Shaping a nanobody against a HEAT repeat protein

A phenylalanine on a helix marks this site, with leucines and a tyrosine nearby and an acidic loop to one side. The target is a HEAT repeat domain-containing protein from Zetaproteobacteria, possibly just one domain of it, and the binder is a nanobody. All structures and binding changes here come from a model's predictions, not from measurement.

Target sequence: MKRLPGALMTDDDSQSSHAGFLLTVLADKDEDACLRENAAVYLGHMDDPMILAALICLASDADQYDRLLERCGNAIAETWDRNRDFDIRPVIDQVTEPAREAIRGWLNSK

Starting nanobody: QVQLQESGGGLVQAGGSLRLSCAASGNTFSSIAMGWYRQAPGKEREFVAAISGRGNTAYADSVKGRFTISRDNAKNTVYLQMNSLKPEDTAVYYCASNFEYYWGQGTQVTVSS

This is the structural model for those sequences.
Amino acid sequence: MKRLPGALMTDDDSQSSHAGFLLTVLADKDEDACLRENAAVYLGHMDDPMILAALICLASDADQYDRLLERCGNAIAETWDRNRDFDIRPVIDQVTEPAREAIRGWLNSK
Amino acid sequence: QVQLQESGGGLVQAGGSLRLSCAASGNTFSSIAMGWYRQAPGKEREFVAAISGRGNTAYADSVKGRFTISRDNAKNTVYLQMNSLKPEDTAVYYCASNFEYYWGQGTQVTVSS
Repeated sequence: MKRLPGALMTDDDSQSSHAGFLLTVLADKDEDACLRENAAVYLGHMDDPMILAALICLASDADQYDRLLERCGNAIAETWDRNRDFDIRPVIDQVTEPAREAIRGWLNSK
Repeated sequence: QVQLQESGGGLVQAGGSLRLSCAASGNTFSSIAMGWYRQAPGKEREFVAAISGRGNTAYADSVKGRFTISRDNAKNTVYLQMNSLKPEDTAVYYCASNFEYYWGQGTQVTVSS
């Protein structure tokens, strides 16, 4: 059974609480890797400055493994592409190489 | 591939308690985030609580302090302990997994005043 996109995302309080859970999962280095990676993907579908800051922070952490950094990079690029309301160039300079390559890959596919 | 079966709903008076259960089968349970959602008549479905495979939890503000989500990985089961129930908690409660990709059929909770 699969939930249709957007069914729960029309309630701001529900979306905020769900985002908090995803951020907790993303930040937990001891959590299951597939779950952390999925959390990064879903967070990339949300427009919230705190979410973006968390993604950039994690994407800049050289102690994180490549696949997670790539997911964070993709999520950052996706967030930027929706609204184009911040300068992505300083972010590209700041993040780790796997995240940087993911961001550049997204930009080049445009 | 994930099958979810809710149980434990029913009719209860305000101030009472219920415990919902959600049994999961299929993929590895310990790597799946599980959550509870609810939908009242005429309203959109809303987030209630979630738990990660490692046990990290989150709650909607409307239920914090009254509801507790937990999991038993040996039984592939997630629980929602609902205390201090209010008429506003009346809804169909759904168990969901993997960030809302897989849903159960729902169980009715009715809180009378």

Numbering runs sequentially along each chain, not by an antibody scheme. Substitutions are always in the binder, and each variant is compared with the template, the best design so far.

Q: What does G53S/Y59I/Y101E do to the starting design?

A: Predicted affinity rises, and this becomes the template. In CDR2, S53 hydrogen bonds to target E31, which glycine only grazed, and the I59 backbone bonds to target S17. In CDR3, E101 gives up the tyrosine's contacts with target K2 and Y42. Framework Y37 gains a hydrogen bond to target H18. The new bonds may explain the gain, but no single substitution can be credited.

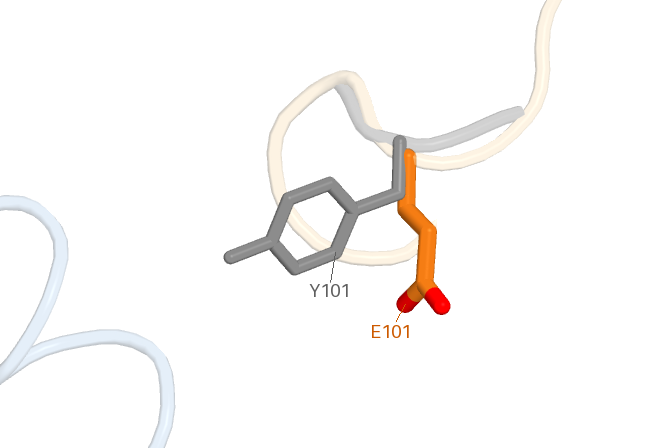
Y101E, with no target residue close enough to draw; close-ups show old side chains in gray, new ones in orange and target residues in blue. Each close-up shows one of several predicted models, with close polar atoms joined by dashes; the discussion ignores those that don't recur across predictions.

Q: How does S31K/F99E/E100Y, spanning CDR1 and CDR3, fare?

A: It ranks far lower, and the model cannot place the binder reliably. In the template, F99 lies against target F21, L22, L35, N38, A39 and Y42, while S31 and E100 make only marginal contact. Putting a charge into that largely nonpolar patch is the likeliest cause.

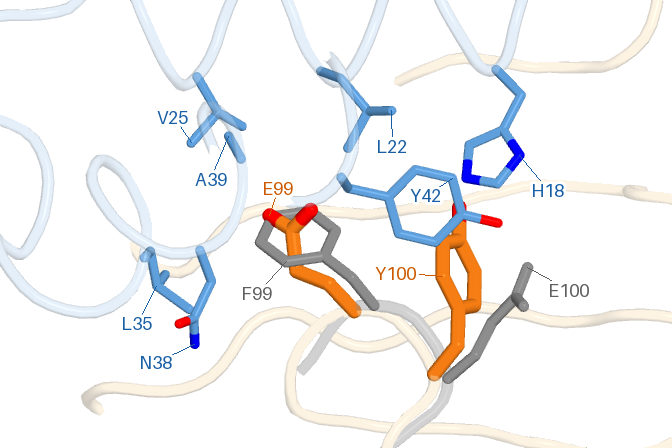
F99E and E100Y laid onto the template's pose, near target H18, L22, L35 and Y42.

Q: What about N98D/E100Q, on either side of binder F99?

A: The ranking is essentially unchanged, so the template stays. Both positions only skim the target before and after, 98 at L35 and 100 at H18 and Y42. Binder Y37 loses its contacts with target H18 at no evident net cost.

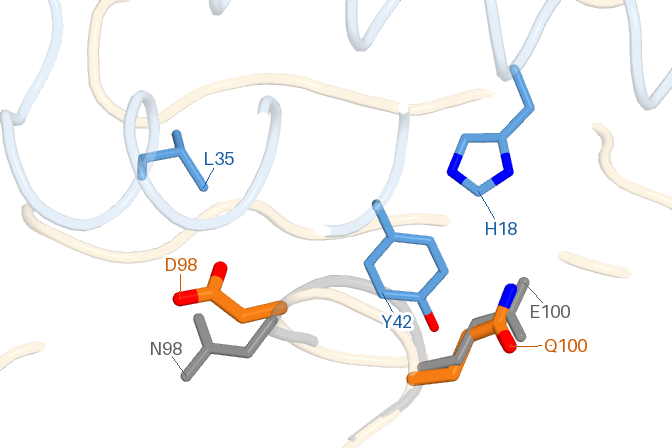
N98D and E100Q beside target H18, L35 and Y42.

Q: What follows from A50P/I59T/E100P?

A: The variant is predicted to destabilize the complex severely, and no dependable pose emerges. Binder A50 had rested on target F21, and I59 had bonded to target S17 through its backbone. Proline restricts the backbone and lacks an amide hydrogen, so either new proline could distort the binding surface.

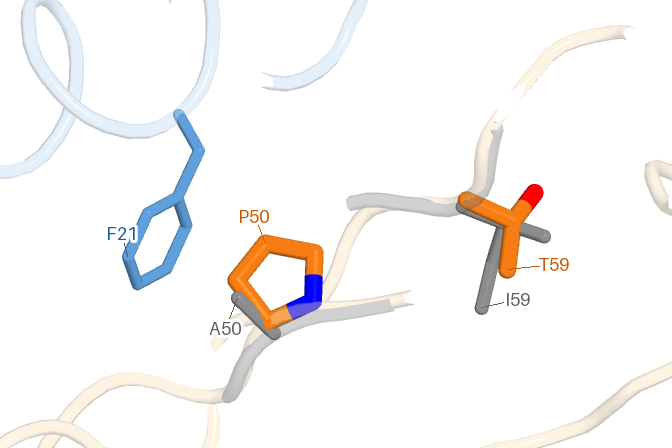
A50P and I59T laid onto the template's pose, with target F21.

Q: What happens with A58G alone, in CDR2?

A: It ranks higher and becomes the template. Alanine pressed against target F21, whereas glycine hardly reaches it. Less contact does not itself explain a gain; perhaps removing the methyl group relieves crowding or frees the backbone.

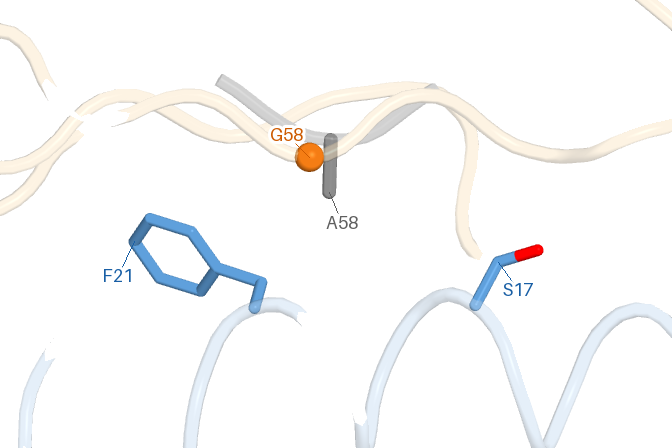
A58G beside target S17 and F21.

Q: How does S53H/R54V play out in CDR2?

A: Predicted affinity falls. H53 lies against target D32 but loses the serine's hydrogen bond to target E31. V54 touches only E31, where arginine also reached target D30 and formed a salt bridge with D28. Binder N56 gains a bond to E31. Either substitution could be responsible for the decline.

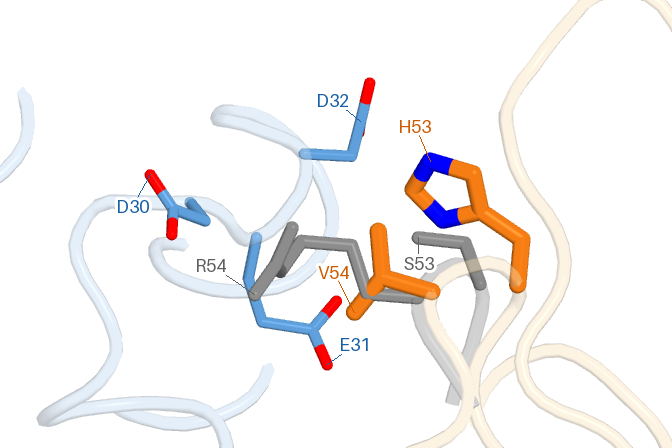
S53H and R54V near target D30, E31 and D32.

Q: Where does S31N/N56H/F99L land?

A: It ranks lower, and the pose shifts. Binder N31 remains peripheral, and H56 keeps the hydrogen bond to target D28. L99 retains target L22, L35, N38 and A39 but loses F21 and Y42. Leucine is still hydrophobic, but it may be too small to cover the patch.

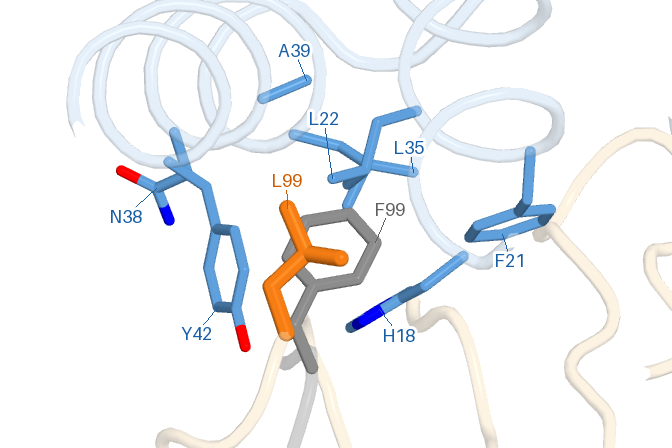
F99L among target F21, L22, L35, N38, A39 and Y42.

Q: What is the effect of S52G/N56T in CDR2?

A: Predicted affinity falls sharply. Binder S52 had leaned on target F21 and hydrogen bonded to E31, and glycine scarcely meets either. T56 touches target F21 and T24 but lacks the asparagine's bond to D28. Losing two hydrogen bonds to the acidic loop plausibly accounts for the drop.

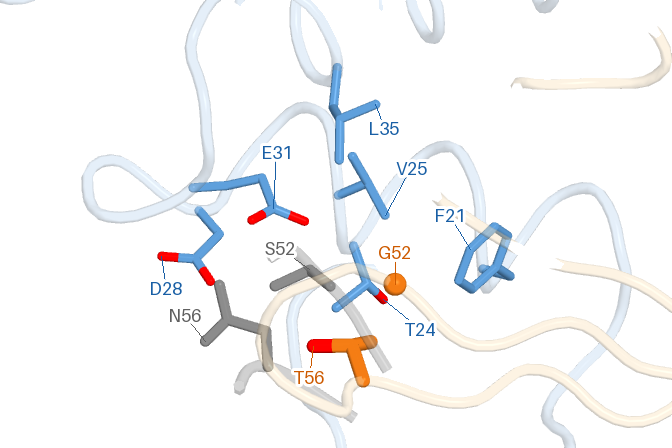
S52G and N56T near target F21, T24, D28 and E31.

Q: And A33M/M34I, in CDR1?

A: This pair is predicted to stabilize the complex and is carried forward. In the template, A33 reaches only target L35, while M33 also meets F21 and V25. Binder position 34 has no lasting contact either way. The longer, flexible methionine probably fills nonpolar space, though I34 could contribute indirectly.

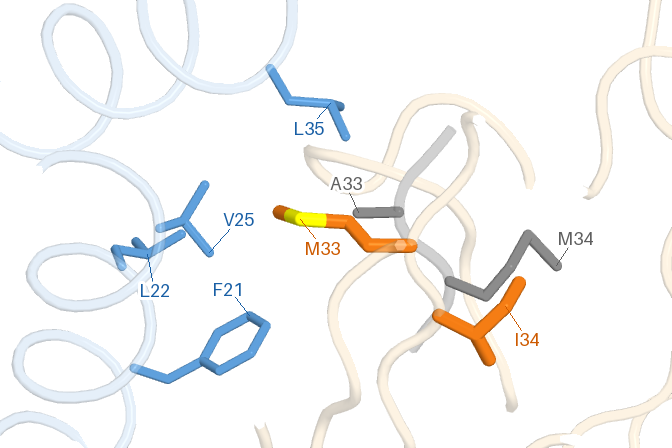
A33M and M34I with target F21, L22, V25 and L35.

Q: What does S31R/R54H/F99Y bring?

A: It ranks lower. Binder R31 gains a salt bridge to target D32, while H54 exchanges salt bridges with target D28 and D30 for hydrogen bonds to D28 and E31. Y99 keeps the phenylalanine's contacts and bonds to the backbone of target L35 and A39. The contacts give no clear explanation, although burying a hydroxyl can cost more than its bonds repay.

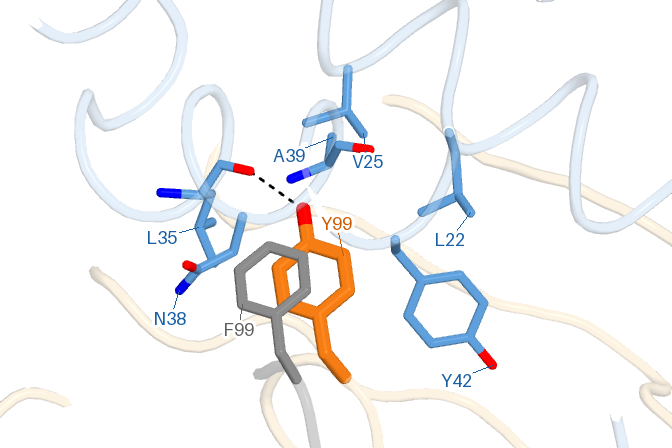
F99Y among target L22, L35, N38, A39 and Y42.

Q: What does F99T do on its own?

A: It is predicted to destabilize the complex. Threonine keeps only target Y42, losing L22, L35, N38 and A39. This single substitution shows that the phenylalanine matters, most likely because its broad ring covers a surface that a short polar side chain cannot.

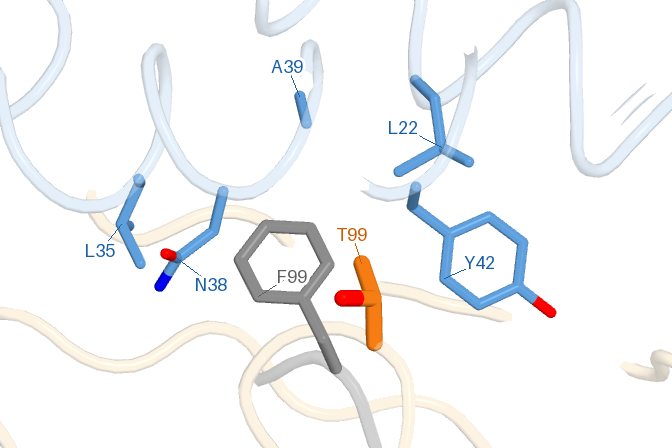
F99T with target L22, L35, N38, A39 and Y42.

Q: How does S53Y/R54K/F99M compare?

A: It ranks far lower, with the binder repositioned. Y53 loses the hydrogen bond to target E31, and K54, though still positive, touches target D30 without forming salt bridges. M99 gains a backbone hydrogen bond to target Y42 but loses L35 and A39. Both CDR2 and CDR3 give up contacts, so the cost may be shared.

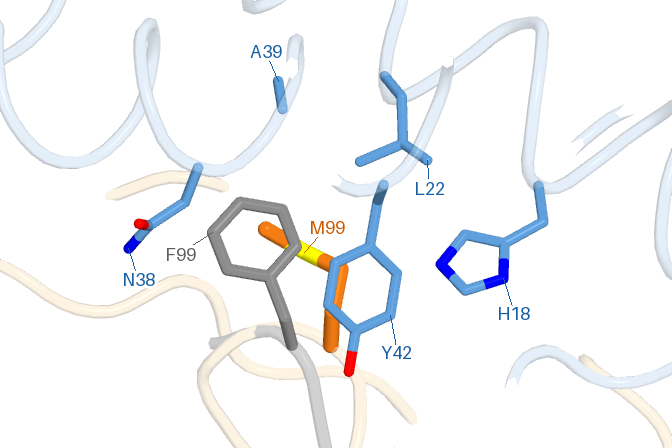
F99M near target H18, L22, N38, A39 and Y42.

Q: What comes of M33F in CDR1?

A: Predicted affinity falls steeply. Phenylalanine still meets target F21 and L35 but misses V25. That small contact change seems insufficient to explain the drop; a rigid ring probably fits poorly where methionine can bend.

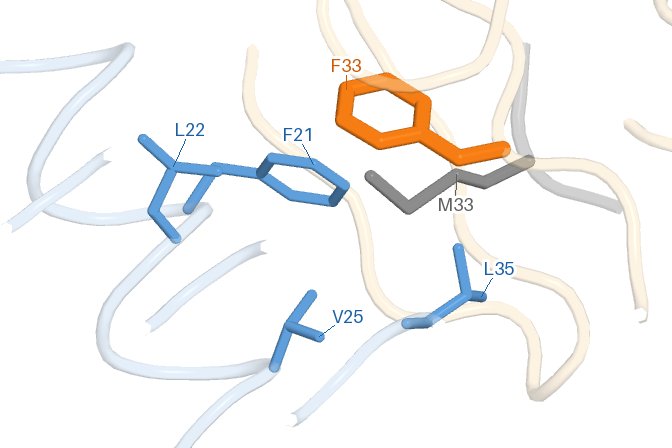
M33F beside target F21, L22, V25 and L35.

Q: How about G58L/N98L/F99D?

A: It is predicted to destabilize the complex greatly, leaving the binder's placement uncertain. D99 puts a charge where the ring covered target L22, L35 and A39, echoing the earlier glutamate. L58 may also crowd target F21, while binder position 98 had only brushed target L35.

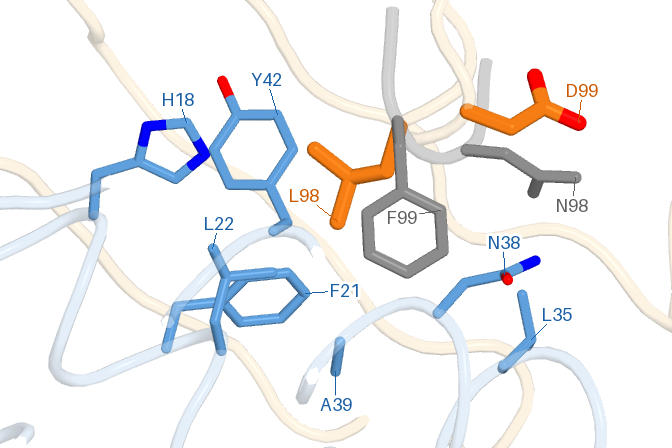
N98L and F99D laid onto the template's pose, near target L22, L35 and Y42.

Q: What results from I51F/N56D in CDR2?

A: The variant ranks far lower. D56 still touches target T24, but the hydrogen bond to target D28 gives way to two negative charges close together, a likely source of repulsion. F51 makes no stable target contact and might disturb the nanobody's own packing. Framework F47 also loses its contacts with target S14 and S17.

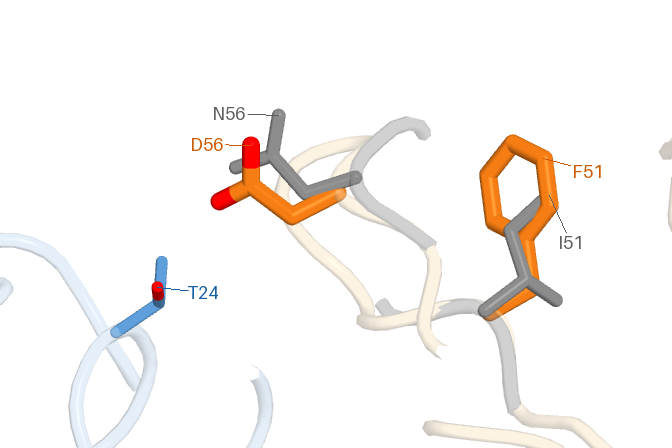
I51F and N56D, with target T24.

Q: What does G58R/F99Y change?

A: Predicted affinity falls. R58 lies against target G20 and F21, and Y99 again bonds to the backbone of target L35 and A39. Meanwhile binder Y37 loses target H18, and binder E100 loses target Y42. Both variants carrying Y99 rank lower, but neither isolates it, and bulk at 58 could also be the cause.

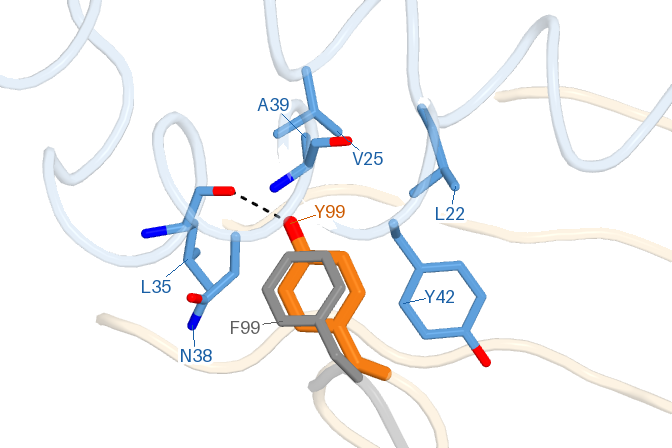
F99Y against target L22, V25, L35, N38, A39 and Y42.

Q: How does the CDR2 pair A50R/T57S perform?

A: It ranks much lower, and the model finds no trustworthy arrangement. T57S is a mild change at a position that only grazed target F21. A50R is the stronger suspect, since it puts a long, charged side chain where a methyl group met that ring.

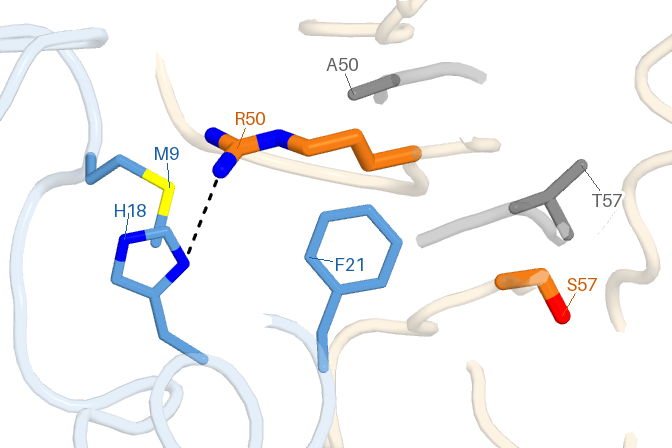
A50R and T57S near target M9, H18 and F21.

Q: What is the outcome of I32M/R54V?

A: Predicted affinity rises, and the pair is kept. In CDR1, M32 lightly touches target L35, where isoleucine had no lasting contact. V54 rests on target E31 and gives up the salt bridges to D28 and D30, so the contacts do not explain the gain. Those bridges are evidently dispensable here. The earlier decline with R54V may have come from S53H, though the template also differed.

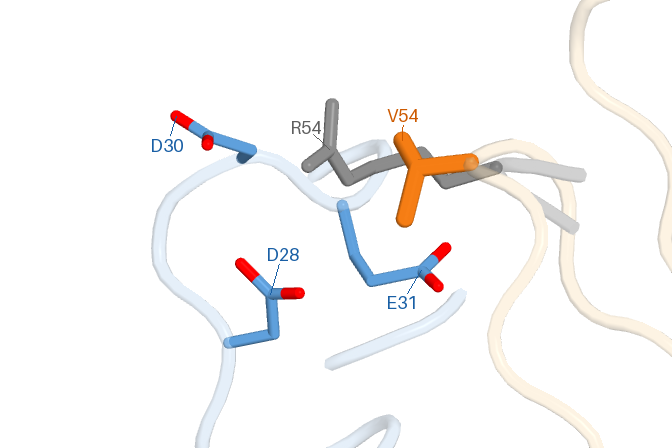
R54V beside target D28, D30 and E31.

This variant is the best overall, ranking far higher than the start, with a confidently predicted interface. It carries I32M/A33M/M34I/G53S/R54V/A58G/Y59I/Y101E.

Final nanobody: QVQLQESGGGLVQAGGSLRLSCAASGNTFSSMMIGWYRQAPGKEREFVAAISSVGNTGIADSVKGRFTISRDNAKNTVYLQMNSLKPEDTAVYYCASNFEEYWGQGTQVTVSS

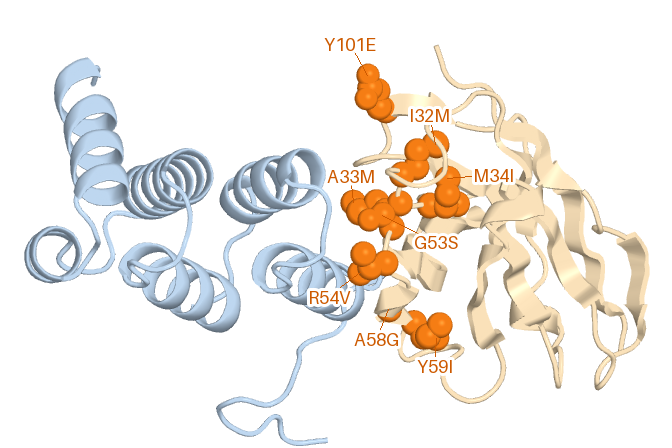
The final complex, with the target pale blue, the binder pale orange and side chains that differ from the start as orange spheres.

What this target wants, according to the predictions, is a close nonpolar fit edged with hydrogen bonds. They favor phenylalanine at binder position 99, covering target L22, L35, N38, A39 and Y42. Around target F21, they favor a flexible methionine at binder 33, a small alanine at 50 and glycine at 58. At the acidic loop, they favor neutral donors: binder S52 and S53 for target E31, and binder N56 for target D28. Binder 54 need not be positive. Framework Y37 and F47 complete the interface at target H18 and S17.

The predictions argue most directly against phenylalanine at binder 33 and threonine at 99. Less certainly, because these came with other substitutions, they disfavor acids at 56 or 99, other replacements for F99, bulk at 50, 53 or 58, glycine at 52, and proline at 50 or 100.